A binder for this site has to cover a largely hydrophobic surface of valine, isoleucine, alanine and methionine, and at the same time offer hydrogen bonds to exposed backbone and opposite charges to an arginine and a glutamate. Too much polarity leaves the oily patches poorly covered; too much grease leaves the polar groups without partners. The target is a thioredoxin-like fold domain-containing protein from a Dehalococcoidia bacterium, and the binder is a 68-residue helical minibinder. Both the structures and the binding effects described here were computed, not measured.

Target sequence: MAQRELYLYVVDGCETCQRARARLESCKTIAARGTLVVRSLSEPSTKRPAALVGVPSVMLEGEIIAMGTPDCCAVGALLAAMDRE

Starting design: MKELFRRFIRELDEVLGPDMKLLPELAELVIKENSDSELSRIIRKHARIIAAQHPKARDIAERFERAA

Folding the sequences together gives this model.
Amino acid sequence: MAQRELYLYVVDGCETCQRARARLESCKTIAARGTLVVRSLSEPSTKRPAALVGVPSVMLEGEIIAMGTPDCCAVGALLAAMDRE
Amino acid sequence: MKELFRRFIRELDEVLGPDMKLLPELAELVIKENSDSELSRIIRKHARIIAAQHPKARDIAERFERAA
Repeated sequence: MAQRELYLYVVDGCETCQRARARLESCKTIAARGTLVVRSLSEPSTKRPAALVGVPSVMLEGEIIAMGTPDCCAVGALLAAMDRE
Repeated sequence: MKELFRRFIRELDEVLGPDMKLLPELAELVIKENSDSELSRIIRKHARIIAAQHPKARDIAERFERAA
């Protein structure tokens, strides 16, 4: 089984971002299939994805898959579907 | 296409404000770094995600998807 990296892009001081982070960090269906990596755009070392326009945003394999606080079940289902391919 | 992209970001940010922030400074970087055809693809992809995930923005997002 491949472990996938989910990137959560945030900025410092964003309450909606903090809620999204907490939601995703507690998501067992994501933890079972991948690793959540939080990247803050407020840090100068963070490489900004070319298409990113807002926060919080979730990227998987270079693609934006969610904007805002995503549904944990929906993300888990996407990861499960990708494992079957 | 640049002005359509700016309107997309502005109008959706007004509707989505409590759920997420669309950042004008990021929008300007995307405009600077991408051709018009790439901006069209970005609008369409983002609009599809927003329409699926944020019902209150669905009508607006679908209008932008068609316009791009």

In the starting model, the binder's F5 and I9 (helix 1) and L22 (loop) packed on the target's V53. The loop residues K21 and L23 paired backbone to backbone with the target's V55 and V53. In helix 2, E33 formed a salt bridge with the target's R48; in helix 3, K45 did the same with E63, while I49 covered I64, I65, A66 and M67.

Trial 1 made the edits L22F and L26S, and predicted affinity was higher than for the starting design. In the loop before helix 2, F22 packed on the target's V53 as L22 had. Early in helix 2, L26 had packed on L52 and V53; S26 instead hydrogen-bonded to R48 and to the backbone of L52. Serine's polarity may have suited that spot, though the two edits were not separated. Both entered the working design.

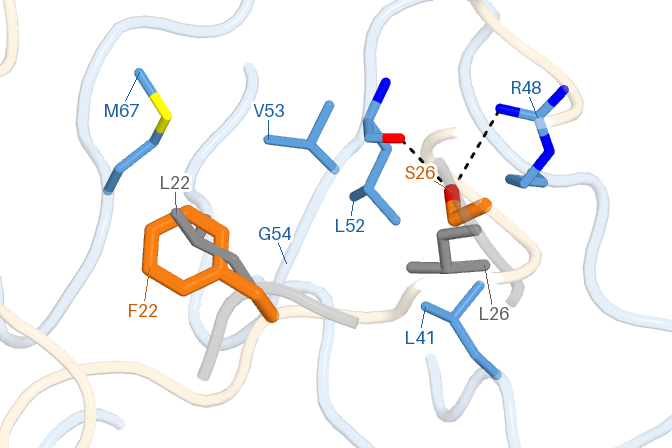
L22F and L26S near the target's R48, L52 and V53, with old side chains in gray, new ones in orange and target residues in blue. Dashes in these pictures mark polar contacts in a single prediction; the discussion ignores those that don't recur across predictions.

Trial 2 combined L23K, S26L and A52S, and was predicted to weaken binding. K23, in the loop, kept its backbone pairing with the target's V53 but lost L23's packing on G54 and V55. L26 packed on V53 again, without serine's hydrogen bonds to R48 and the L52 backbone. Residue 52, in helix 3, had no steady contact before or after. A charged lysine was probably a poor match for the hydrophobic surface under L23. The working design was unchanged.

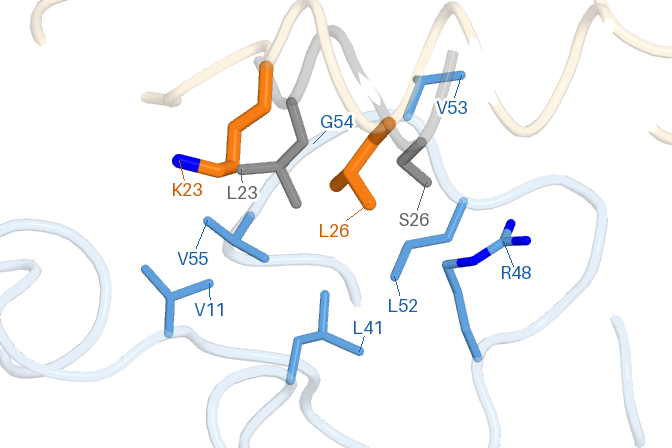
L23K and S26L beside the target's R48, L52, V53, G54 and V55.

Trial 3 paired L23N with N34F, and predicted affinity fell. N23 only grazed the target's V53, giving up both the backbone pairing and the packing on G54 and V55. In the loop after helix 2, N34 had lightly touched A50, whereas F34 packed on A50 and A51. Asparagine is smaller and more polar than leucine, so the loss at 23 likely outweighed the gain at 34. Neither edit was kept.

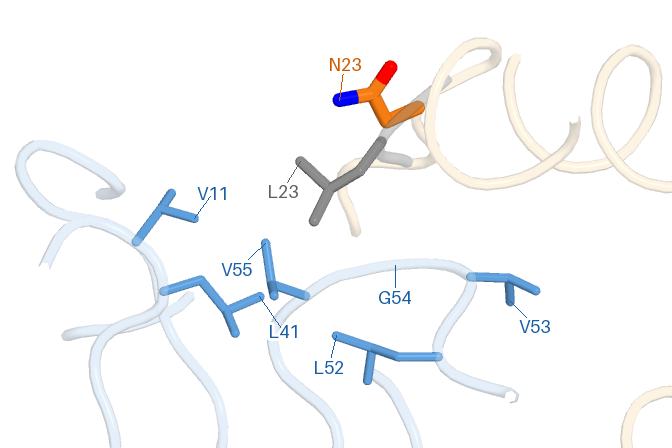
L23N beside the target's V53, G54 and V55.

Trial 4 brought in G17P, K21D and S26D; the set was predicted to weaken binding. Residue 17, in the loop, made no steady contact either way. D21 held the backbone pairing with the target's V55 but lost K21's packing on V11 and V55. D26 gained a salt bridge with R48 and lost serine's bond to the L52 backbone. The new charge pair apparently did not cover the cost of the set, and the contacts do not say which edit was to blame. The working design stayed as it was.

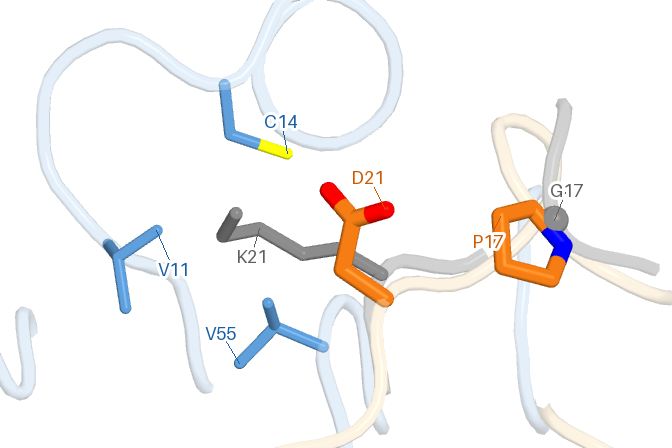
G17P and K21D near the target's V11, C14 and V55.

Trial 5 tested K21H, S26D and A27V, and predicted affinity was about level with the working design. H21 kept the backbone pairing with the target's V55, but its side chain packed on C14 rather than on V11 and V55. D26 again formed a salt bridge with R48, and also packed on L52. In helix 2, V27 packed on V53, which A27 had only brushed. Gains and losses may simply have cancelled. The edits were not carried forward.

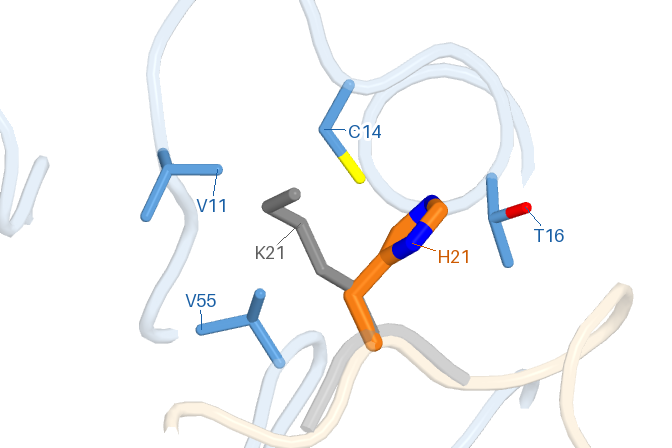
K21H near the target's V11, C14, T16 and V55.

Trial 6 introduced I9E, L29M, E33R and I49D, and predicted affinity was far lower. The model no longer settled on a placement for the binder, so there are no new contacts to read. Before the edits, I9 had packed on the target's V53, L29 on R48, and I49 on I64, I65, A66 and M67, while E33 had a salt bridge with R48. Acids facing hydrophobic residues, and an arginine facing an arginine, are a likely reason. The working design did not change.

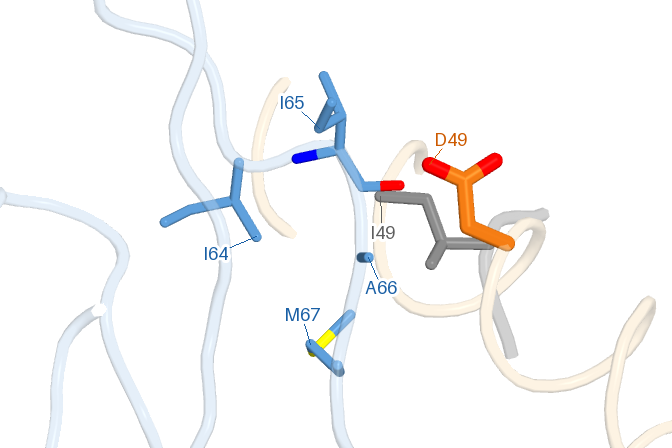
I49D laid onto the earlier design's pose, beside the target's I64, I65, A66 and M67.

Trial 7 made the edits F22N and R63K, which were predicted to weaken binding. F22 had packed on the target's V53; N22 only skimmed V53 and G54. Residue 63, in helix 4, touched nothing steadily in either version, so the change at 22 is the likelier cause: a small polar side chain is a weak substitute for an aromatic ring against valine. F22 and R63 remained.

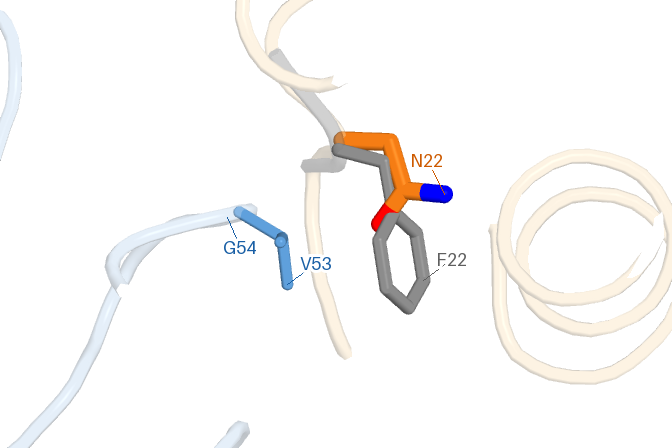
F22N beside the target's V53 and G54.

Trial 8 changed four positions with P18G, D19E, K21E and A27V, and the set was predicted to strengthen binding. In the loop, G18 lost the backbone hydrogen bond to the target's T16 and merely grazed T16 and R19. E19 kept the light touches D19 had made on T16, P56, G68 and T69. E21 retained the backbone pairing with V55 but not K21's packing on V11 and V55. V27 packed on V53. That added hydrophobic contact may have helped, but the contacts do not explain the loop edits. All four joined the working design.

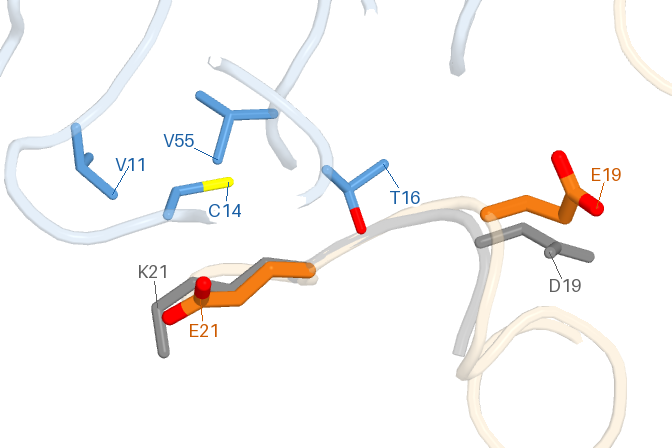
D19E and K21E near the target's V11, C14, T16 and V55.

Trial 9 combined V30T, N34F and R41A, and predicted affinity rose again. In helix 2, V30 had packed on the target's A51; T30 hydrogen-bonded to R48 instead. F34 packed on A50 and A51, where N34 had only touched A50. Residue 41, in helix 3, had no steady contact before or after. A hydroxyl near the arginine and an aromatic ring over the alanines are both plausible contributors, but their shares are unknown. The three edits were carried forward.

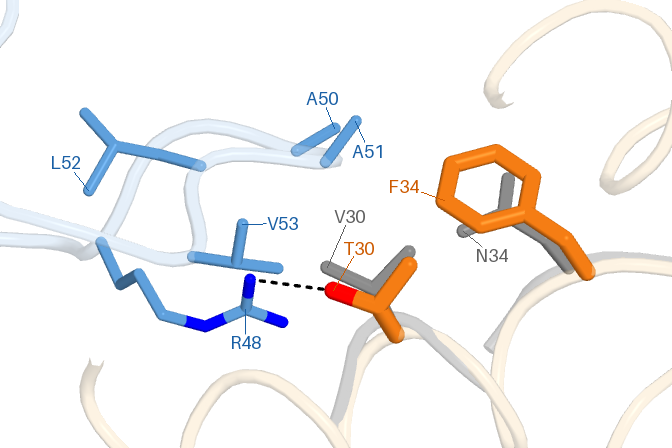
V30T and N34F beside the target's R48, A50, A51, L52 and V53.

Trial 10 put in M20L, L29V, K45Y and H54I, and was predicted to weaken binding severely. Once more the model gave no dependable placement. Beforehand, M20 had packed on the target's G54, M67 and G68, and L29 on R48; K45 had a salt bridge with E63, and H54's side chain hydrogen-bonded to the backbone of M67. Tyrosine lacks lysine's positive charge and isoleucine cannot hydrogen-bond through its side chain, which may account for part of the drop. None of the four was kept.

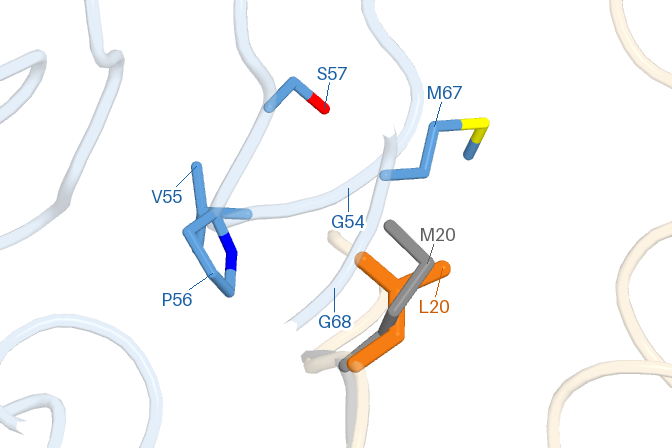
M20L near the target's G54, V55, M67 and G68.

Trial 11 tested S26Q with Q53E, and predicted affinity was far lower. S26 was by then only lightly touching the target's R48, L52 and V53; Q26 hydrogen-bonded to R48 and the L52 backbone and packed on R48 and V53. At the end of helix 3, E53 kept its packing on A66 and its bond to the M67 backbone but lost Q53's bond to the T69 backbone. The new negative charge at 53 may have been unwelcome, though the contacts do not explain so large a fall. The working design stood.

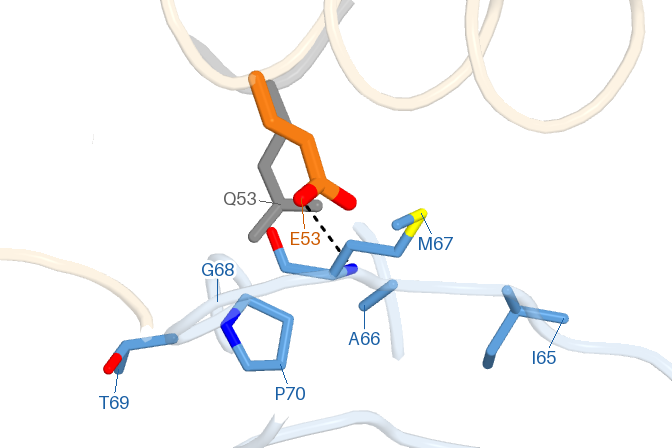
Q53E beside the target's A66, M67, G68 and T69.

Trial 12 made the edits E21D, S26D, V27A and K45R, and they were predicted to weaken binding greatly. D21 kept the backbone pairing with the target's V55, D26 formed a salt bridge with R48, and R45 preserved the one with E63 while adding a bond to the I64 backbone. A27, however, lost V27's packing on V53, and L23 no longer packed on V11 or V55. Extra charged contacts evidently did not make up for the losses, of which the smaller alanine may be one. All four edits were dropped.

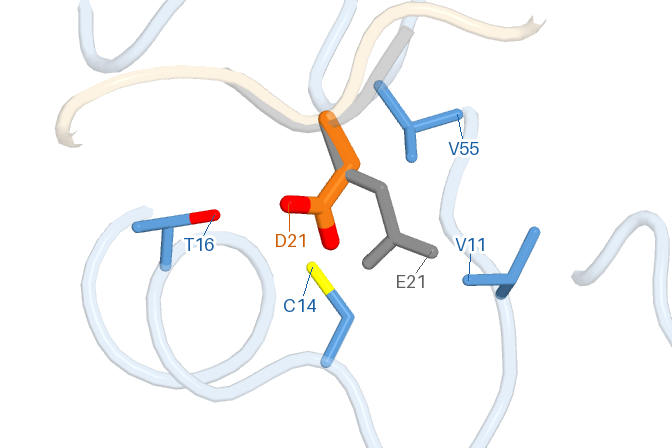
E21D near the target's V11, C14, T16 and V55.

Trial 13 combined M20Q, E33R, K45Y and I50L, and predicted affinity was lower. Q20 still packed on the target's G54 and M67, and its side chain bonded to the V55 backbone. R33 packed on A50 in place of E33's salt bridge with R48. Y45 packed on I64 and bonded to its backbone, but lost the salt bridge with E63. L50, in helix 3, packed on M67 just as I50 had. Losing both charge pairs is the likeliest reason. The edits were set aside.

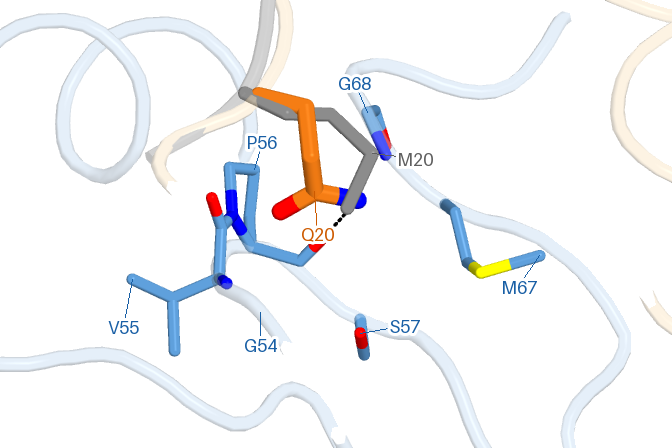
M20Q near the target's G54, V55, M67 and G68.

Trial 14 introduced F22N, L23F and I49F, and predicted affinity fell steeply. No reliable placement came out of the model. F22 had packed on the target's V53; L23 on V11, V53, G54 and V55, with its backbone paired to V53; and I49 on I64, I65, A66 and M67. Phenylalanine is bulkier than leucine or isoleucine and may not have fitted at 23 or 49, but the edits cannot be told apart. The working design was retained.

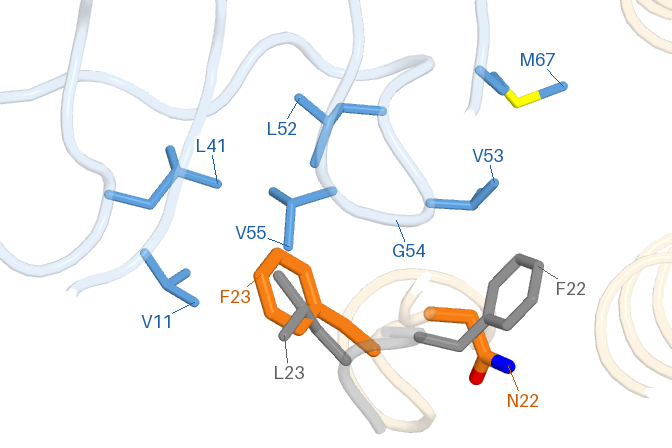
F22N and L23F beside the target's V11, V53, G54 and V55.

Trial 15 paired T30W with Q53M, which was predicted to weaken binding by a wide margin. W30 packed on the target's A50, A51, L52 and V53 but gave up T30's hydrogen bond to R48. M53 still packed on A66, without Q53's bonds to the backbone of M67 and T69. V27 also lost its packing on V53. More hydrophobic contact seemingly could not replace the missing polar partners. T30 and Q53 stayed.

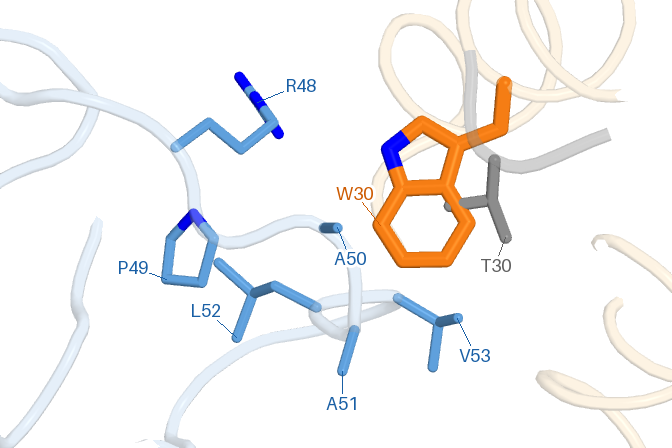
T30W beside the target's R48, A50, A51, L52 and V53.

Trial 16 made the edits F5I, I9V, V27I and E33P, and predicted affinity was much lower. I5 lost F5's packing on the target's V53, V9 touched V53 as lightly as I9 had, and I27 packed there as V27 had. P33 lost the salt bridge with R48, and F22 and L23 no longer packed on V53. Proline carries no charge and tends to disrupt helices, so E33P may have done much of the harm. The edits were rejected.

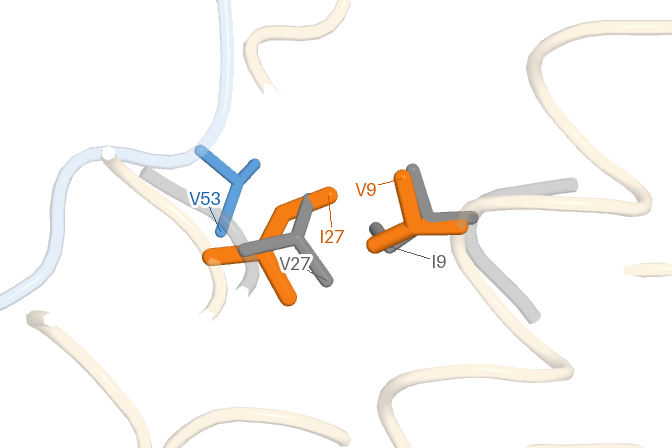
I9V and V27I beside the target's V53.

The best design overall was therefore the one from trial 9, with predicted affinity far higher than the start. It carried L22F, L26S, P18G, D19E, K21E, A27V, V30T, N34F and R41A.

Final design: MKELFRRFIRELDEVLGGEMEFLPESVELTIKEFSDSELSAIIRKHARIIAAQHPKARDIAERFERAA

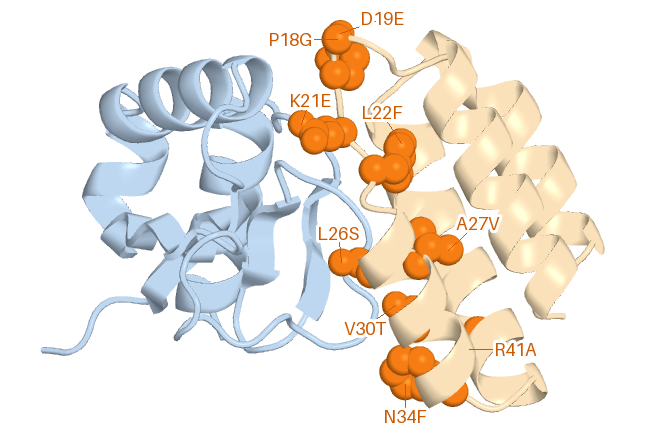
The whole final complex, with the target in pale blue, the binder in pale orange and the side chains that differ from the start as orange spheres.

Taken together, the predictions favored a hydrophobic cluster around the target's V53, built from F5, F22, L23 and V27. L23 also paired with V53 through its backbone, and lysine, asparagine and phenylalanine there all came in sets that lost ground. I49 was best left as a medium-sized hydrophobic residue over I64 to M67, and F34 suited A50 and A51.

Around this core, the polar partners mattered. E33 answered R48 and K45 answered E63; every set that removed either salt bridge was predicted to bind more weakly. T30 added a hydrogen bond to R48, and Q53 and H54 used their side chains to reach the backbone of M67, with Q53 also reaching T69. Residue 21 held its backbone pairing with V55 whatever its side chain, so the contacts do not show why glutamate fared well there. Serine at 26 outlasted leucine, aspartate and glutamine, though never in a test of its own.

What to avoid, with the caution that edits came in groups, is charge or small polar side chains over the hydrophobic patch, a positive residue facing R48, proline in helix 2, and extra bulk bought at the price of a hydrogen bond.